Q: The target is a YtkA-like domain-containing protein from Actinomycetota, or possibly one domain of it.

Target sequence: MRLLVGGVLVAALAGCGGHGTSSTATRAKPSIRVRLSADSHHPRVGKPWHYEVRVTDAAGKPVPAVVHLQILFGGAPVGQVGRHRVAHGVWRETIGTGANAPFPARARGVRLVFQAVVTALGQTKKANYWVTVK

Starting minibinder: MTPEERRALLRRQLDARRYYLENFLAGPSEEKRRNRRVAIARMREILREGGAEDLLAEFEAIARRIEEAEAAQ

Predicted structure:
Amino acid sequence: MRLLVGGVLVAALAGCGGHGTSSTATRAKPSIRVRLSADSHHPRVGKPWHYEVRVTDAAGKPVPAVVHLQILFGGAPVGQVGRHRVAHGVWRETIGTGANAPFPARARGVRLVFQAVVTALGQTKKANYWVTVK
Amino acid sequence: MTPEERRALLRRQLDARRYYLENFLAGPSEEKRRNRRVAIARMREILREGGAEDLLAEFEAIARRIEEAEAAQ
């Protein structure tokens, strides 16, 4: 005697109803980490100032990135410093000399933010470094 | 911070922002136009929050000149 239990799964409806749950839960993008550092919080007018941007995945492995540097004043962009594609997750530059230096004498005593806007692994992250011009 | 020190800070911030508006943010690009408008609005808020009515009036004259220059493009 064979027992045939006819079970019909409405898998199509369950599949449709599971759209948001299974799609969003399994589609996490890799996290990136951005570190922005510099010589000091007090760039001096007309003097060299060295900064570095490091971009890694969550495990600390360097990743390719596009790095966009800008100056914020009171949260508003007031100057573009540069845009760079880096293969090994590191950008270093010395700035602060020359006519287009982002730390003019007129900005002495003013708090600015040097900002790195970094795109890597399909994500964009910002890192801030405050400065007061001397 | 004393009221005199706060006012001196507001003066420095106004002068610096004017410099950026006139030198780094000047020109016809749409990105610069957006950034000028955000920077102007932010300076208005800072001066208003600081209670510096005379500095706010001075800044409004600066902002008007910038808006007129935009319209003449």
């Amino acid at each position: 005697m064979r027992l045939l239990v006819g079970g019909v799964l409405v898998a199509a409806l369950a599949g449709c109803g599971g759209h948001g749950t299974s799609s969003t839960a399994t589609r996490a993008k890799p996290s990136i980490r951005v570190r922005l550092s510099a010589d000091s919080h007090h760039p001096r007018v007309g003097k060299p100032w060295h900064y570095e941007v490091r971009v890694t995945d969550a495990a600390g492995k360097p990743v390719p990135a596009v790095v966009h540097l800008q100056i914020l004043f009171g949260g508003a962009p007031v100057g573009q410093v540069g845009r760079h594609r880096v293969a090994h997750g590191v950008w270093r530059e010395t700035i602060g000399t020359g006519a287009n230096a982002p730390f003019p004498a007129r900005a002495r005593g003013v708090r600015l933010v040097f900002q790195a806007v970094v795109t890597a692994l399909g994500q964009t992250k910002k890192a801030n470094y405050w400065v007061t011009v001397k | 911070m004393t009221p005199e020190e706060r006012r001196a800070l507001l003066r420095r911030q106004l002068d610096a922002r004017r410099y950026y508006l006139e030198n780094f943010l000047a020109g016809p690009s749409e990105e610069k136009r957006r950034n000028r408008r955000v920077a102007i609005a932010r300076m208005r808020e800072i001066l208003r929050e600081g209670g510096a009515e005379d500095l706010l009036a001075e800044f409004e004259a600066i902002a008007r000149r910038i808006e007129e220059a935009e319209a003449a493009q």

A: All structures and outcomes here come from computed models of the binder with its target, not from measurements.

Q: What do the binder substitutions Q13R and E31R do together?

A: Computed binding goes down sharply. In the parent, Gln13 on the first helix rests against the target's Phe73, and Glu31 on the second grazes the target's Gln80. The mutant has no reliable placement on the target. Either the arginines' bulk or their added positive charge could be responsible.

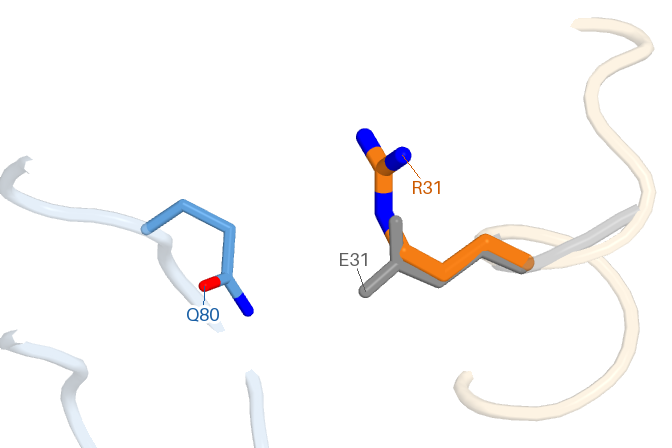
E31R near target Gln80, overlaid on the parent's pose, with the old side chain gray, the new one orange and target residues blue. These views use one predicted model apiece and draw its polar contacts as dashes; only those that persist from model to model count as bonds in the text.

Q: How about R17H with R42Y?

A: This mutant is predicted to bind far worse. The binder's Arg17 and Arg42 lie against the target's Phe73 and Gly74, respectively, and hydrogen-bond to their backbones. Stiffer rings may be unable to reproduce that fit, but the model is too uncertain to show which matters.

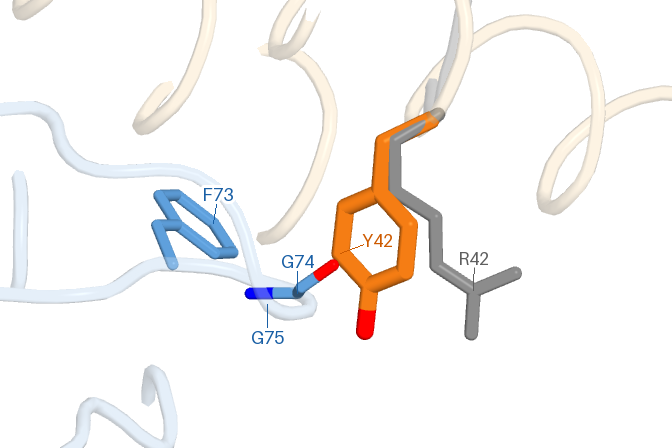
R42Y overlaid on the parent's pose, beside target Phe73, Gly74 and Gly75.

Q: And Y19D, on the first helix?

A: It is predicted to be very harmful. The binder's Tyr19 lies against the target's Pro104 and Arg106, and with aspartate no dependable complex emerges. A negative charge might seem to suit Arg106, but so short a side chain probably cannot replace the ring's broad surface.

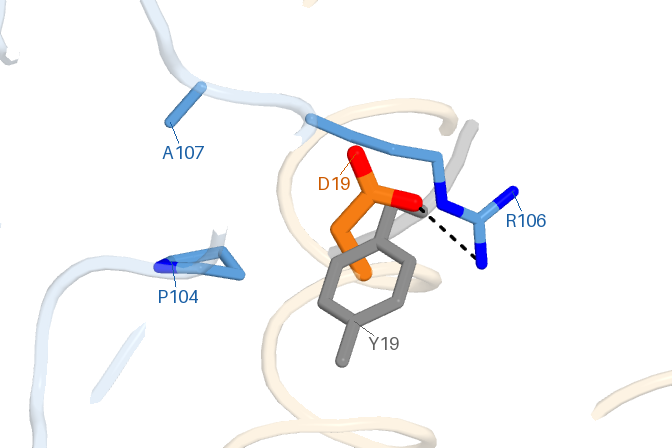
Y19D with target Pro104, Arg106 and Ala107.

Q: What happens with Y20R and F24Q?

A: The modelled interface deteriorates badly. The binder's Tyr20 nestles among the target's Phe73, Val78, Pro104, Ala107 and Leu112 and hydrogen-bonds to the backbone of Pro102. Its neighbor Phe24 brushes target Val78, Gly79, Asn100 and Ala101. Trading both rings for polar chains plausibly strips away nonpolar contact, and the binder's position becomes uncertain.

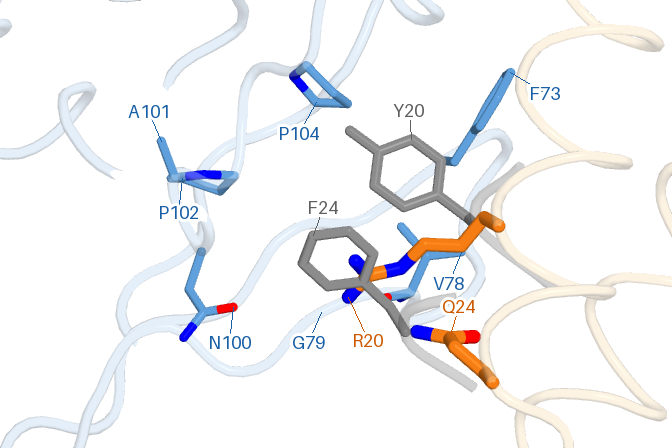
Y20R and F24Q overlaid on the parent's pose, near target Phe73, Val78, Asn100 and Pro102.

Q: What does R42Q do?

A: It is predicted to be harmless, with no real gain, so the parent stays. Like arginine, the binder's Gln42 touches the target's Gly74 and hydrogen-bonds to its backbone. A flexible hydrogen-bonding side chain seems sufficient, even without a charge.

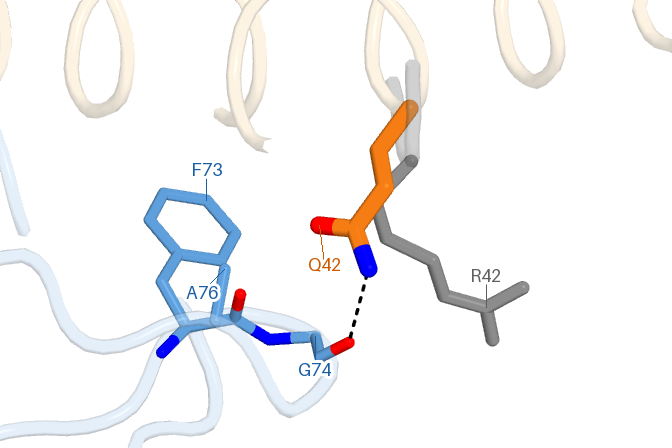
R42Q with target Phe73, Gly74 and Ala76.

Q: How does Y20E fare?

A: It underperforms severely in silico, and no trustworthy arrangement remains. Glutamate would bring a charge into the nonpolar target patch that the binder's Tyr20 fills. Burying a charge is costly, and losing the ring probably adds to the damage.

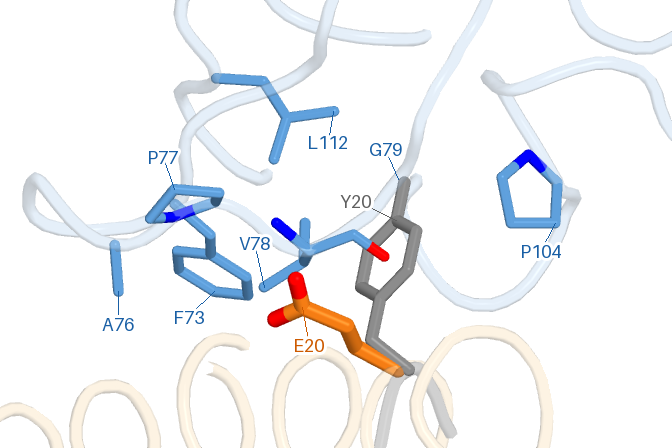
Y20E overlaid on the parent's pose, among target Phe73, Val78, Pro104 and Leu112.

Q: What about Q13K and R18Q, both on the first helix?

A: The pair is predicted to bind better and becomes the parent. The binder's Lys13 leans on the target's Phe73 as glutamine did, while position 18 has no lasting target contact before or after. Lysine's hydrocarbon stem may suit the ring, but the contacts neither explain the gain nor assign it to one substitution.

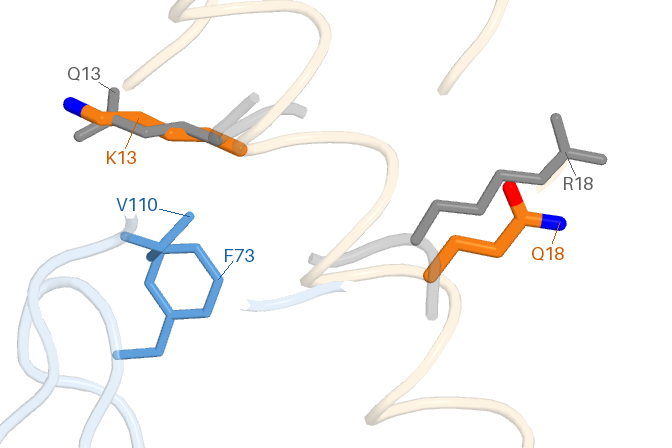
Q13K and R18Q, with target Phe73 and Val110.

Q: What follows from E31F, on the second helix?

A: Computed binding goes down steeply, leaving no credible bound position. The binder's Glu31 only skims the target's His68 and Gln80, so its contacts hardly account for this. A large nonpolar ring may be ill suited to that polar edge.

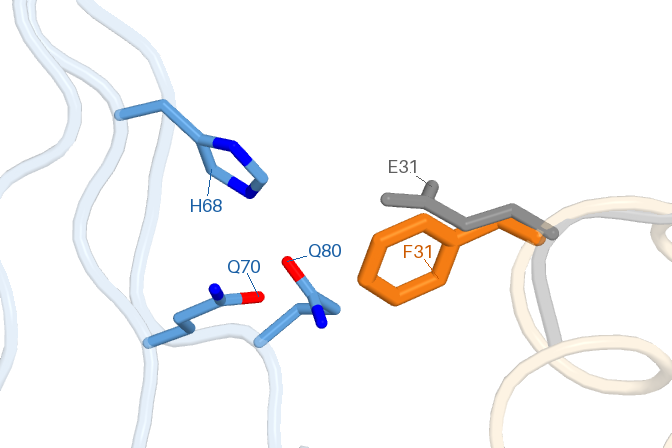
E31F overlaid on the parent's pose, near target His68, Gln70 and Gln80.

Q: And E31N combined with V38I?

A: Together they are predicted to be very harmful, and the model cannot place the binder with confidence. Asparagine removes the charge at binder position 31, while isoleucine enlarges Val38, which sits against the target's Ala76. Lost charge or crowding could each be the cause.

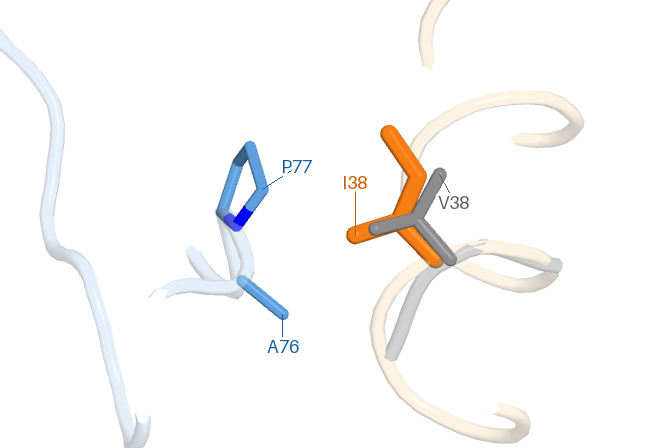
V38I overlaid on the parent's pose, beside target Ala76 and Pro77.

Q: What is the result of Y19R?

A: The mutant is predicted to bind much worse and lacks a settled pose. Arginine removes the binder's ring from target Pro104 and puts a positive charge near target Arg106. Since aspartate also fares badly here, the missing ring is a likelier shared cause than charge.

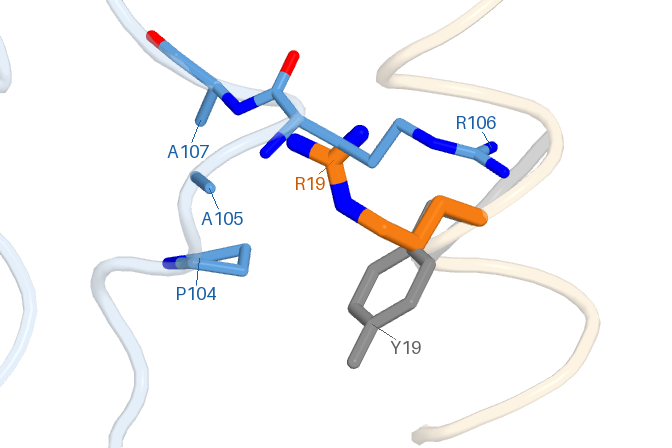
Y19R overlaid on the parent's pose, with target Pro104, Arg106 and Ala107.

Q: How does Y20F compare with the parent?

A: It underperforms by a wide margin in silico, with no reliable docking. Phenylalanine keeps the ring and lacks only the hydroxyl, which may supply the binder's hydrogen bond to target Pro102. With the arginine and glutamate mutants, this suggests that the site needs both ring and hydroxyl.

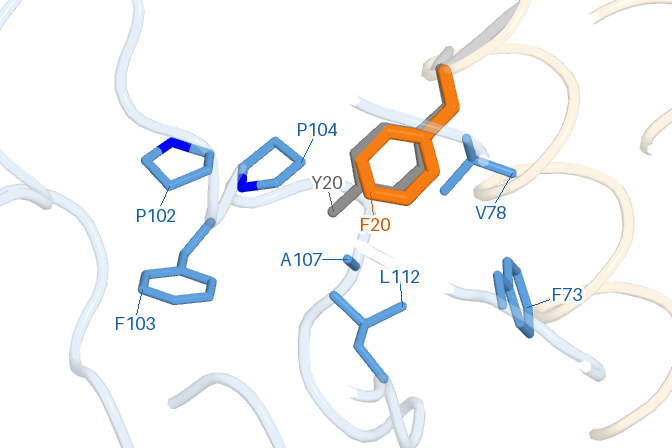
Y20F among target Phe73, Val78, Pro102 and Leu112.

Q: What does A61E, on the third helix, do?

A: It is predicted to be helpful and is carried forward. Neither alanine nor glutamate at this binder position makes steady contact with the target, so the interface offers no explanation. An effect on the binder's own fold or overall charge is possible.

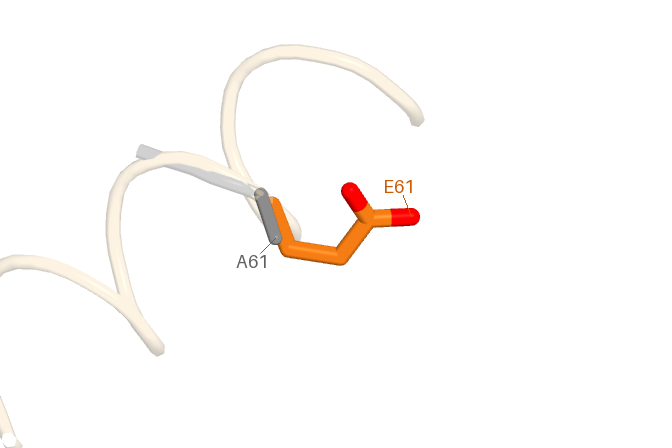
A61E, with no target residue close enough to draw.

Q: And D15F, on the first helix?

A: The modelled interface deteriorates greatly, and the binding geometry becomes unclear. The binder's Asp15 makes only glancing contact with the target's Arg106. Its negative charge may still complement that arginine, or phenylalanine may be too bulky there.

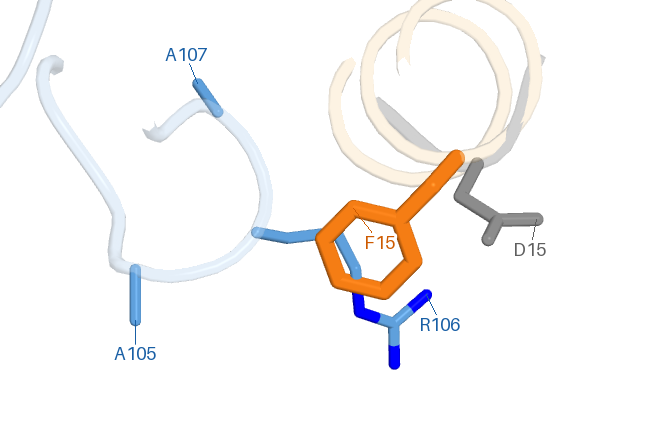
D15F overlaid on the parent's pose, near target Ala105, Arg106 and Ala107.

Q: What comes of N35S?

A: Computed binding goes down a long way. Asn35, on the binder's second helix, rests on the target's Pro77, whereas the serine mutant gives no convincing complex. Serine is also polar but may be too short to keep that contact.

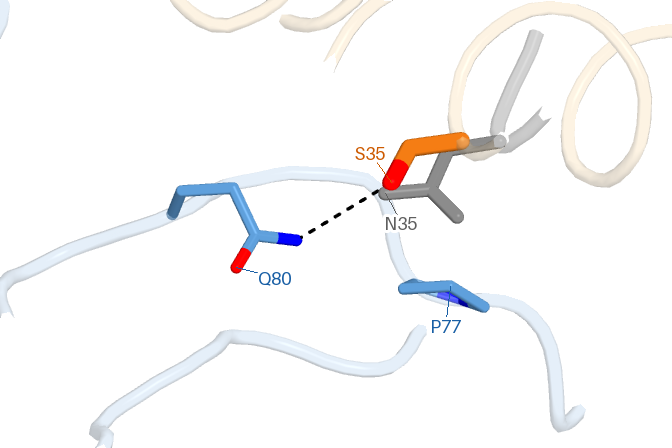
N35S with target Pro77 and Gln80.

Q: What about V38W?

A: It is predicted to bind far worse, with no well-defined placement. The binder's compact Val38 meets the target's small Ala76, and tryptophan probably needs more room than the gap offers. That fits the earlier isoleucine mutant, though it carried a second substitution.

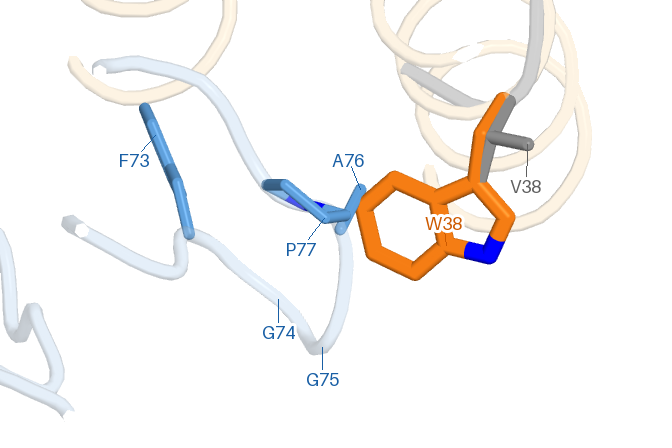
V38W overlaid on the parent's pose, beside target Gly74, Ala76 and Pro77.

Q: How do F24W and L25F fare together?

A: They underperform heavily in silico. In the parent, the binder's Phe24 lies along target Gly79, Asn100, Ala101 and Pro102. Trp24 keeps Gly79 and Pro102 but exchanges the others for Gln80 and Val81. In the binder's adjoining loop, Phe25 touches target Val78 just as leucine did. The larger rings may fit less snugly, though neither can be singled out.

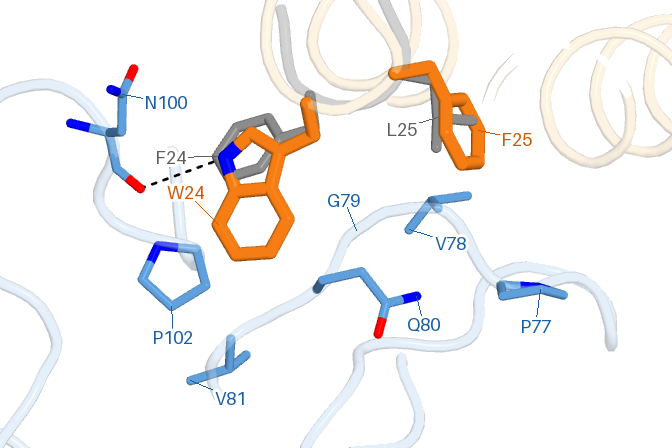
F24W and L25F with target Val78, Gly79, Gln80, Val81, Asn100 and Pro102.

Q: What does R17M do?

A: The modelled interface improves greatly, and this mutant becomes the parent. The binder's Met17 gives up arginine's hydrogen bond to the backbone of target Phe73, but stays against that residue and also reaches Val78. A flexible, uncharged chain probably suits this nonpolar patch better.

Other contacts shift too. The binder's Lys13 reaches target Val110, its Tyr19 hydrogen-bonds to the backbone of target Ala101, and its Glu22 forms a salt bridge with target Arg106. Meanwhile, binder Ala16 leaves target Phe73, and binder Tyr20 leaves target Pro104.

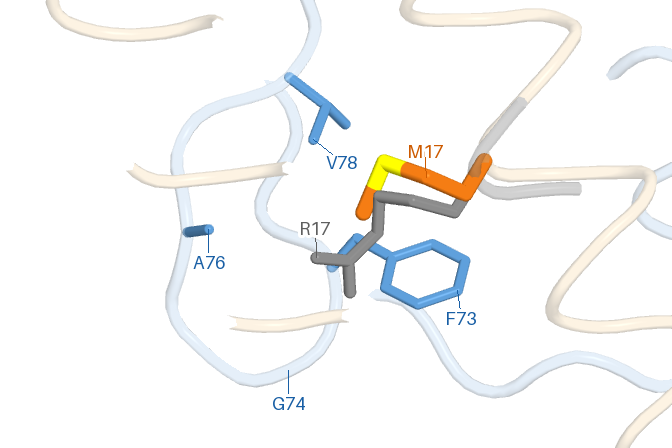
R17M with target Phe73, Gly74, Ala76 and Val78.

Q: And Q18R, restoring the starting residue?

A: Computed binding is essentially unchanged, so the parent keeps Gln18. Either binder side chain just brushes the target's Arg106. This hints that Lys13 drove the earlier paired gain, although the rest of the binder has since changed.

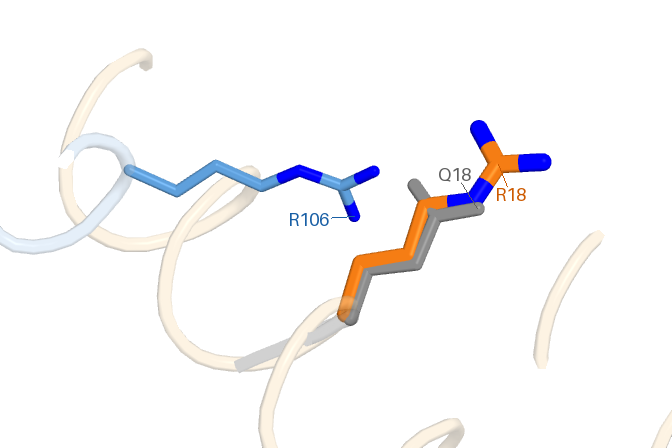
Q18R near target Arg106.

Q: What happens with M17N and L25Y?

A: The combination is predicted to be very harmful. The binder's Asn17 still touches target Phe73 but loses Val78, and Tyr25 lacks the steady contact that leucine had with Val78. New contacts from binder Phe24 to target Gln80 and binder Val38 to target Ala76 do not compensate. Uncovering Val78 is a plausible cause, with the blame undivided between the substitutions.

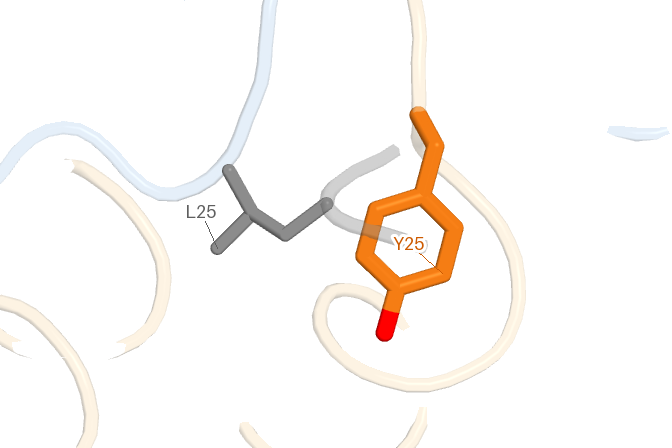
L25Y, with the parent overlaid on the mutant's pose and no target residue close enough to draw.

Q: Which design comes out best overall?

A: The one carrying Q13K, R17M, R18Q and A61E, which is predicted to bind far better than the start and has a confidently modelled interface.

Final sequence: MTPEERRALLRRKLDAMQYYLENFLAGPSEEKRRNRRVAIARMREILREGGAEDLLAEFEEIARRIEEAEAAQ

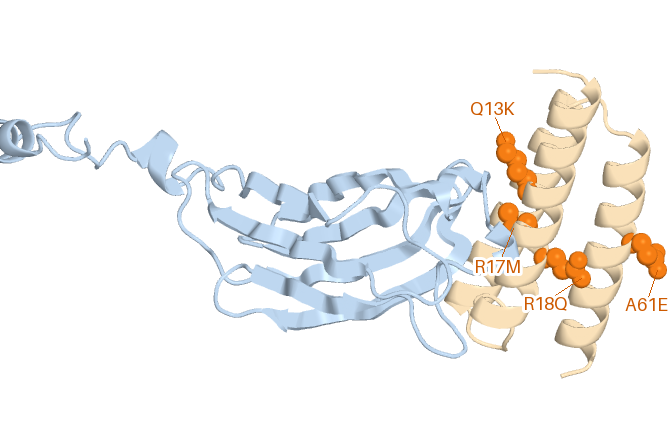
The final complex, with the target pale blue, the binder pale orange and side chains that differ from the start as orange spheres.

Q: What does this target want from a binder?

A: The predictions favor nonpolar cover for the target's Phe73 and Val78. On the binder, Met17 and Tyr20 touch both, Lys13, Met43 and Ile46 surround Phe73, and Leu25 meets Val78. Position 17 does best with a flexible hydrophobic chain, while position 20 appears to need tyrosine itself, hydrogen-bonded to the backbone of target Pro102.

Around that center, the models favor the binder's Tyr19 against target Pro104 and Arg106, its Phe24 along target Gly79 and Pro102, and its acidic Asp15 and Glu22 near target Arg106. On the binder's second helix, they favor keeping Glu31, Asn35 against target Pro77, a compact Val38, and arginine or glutamine at 42 to hydrogen-bond with target Gly74.

The predictions argue against charged replacements for the binder's Tyr19 or Tyr20, bulky rings at 15, 31 or 38, and shortening Asn35. Enlarging 24 and 25 together, or making 17 short and polar while putting tyrosine at 25, is also disfavored.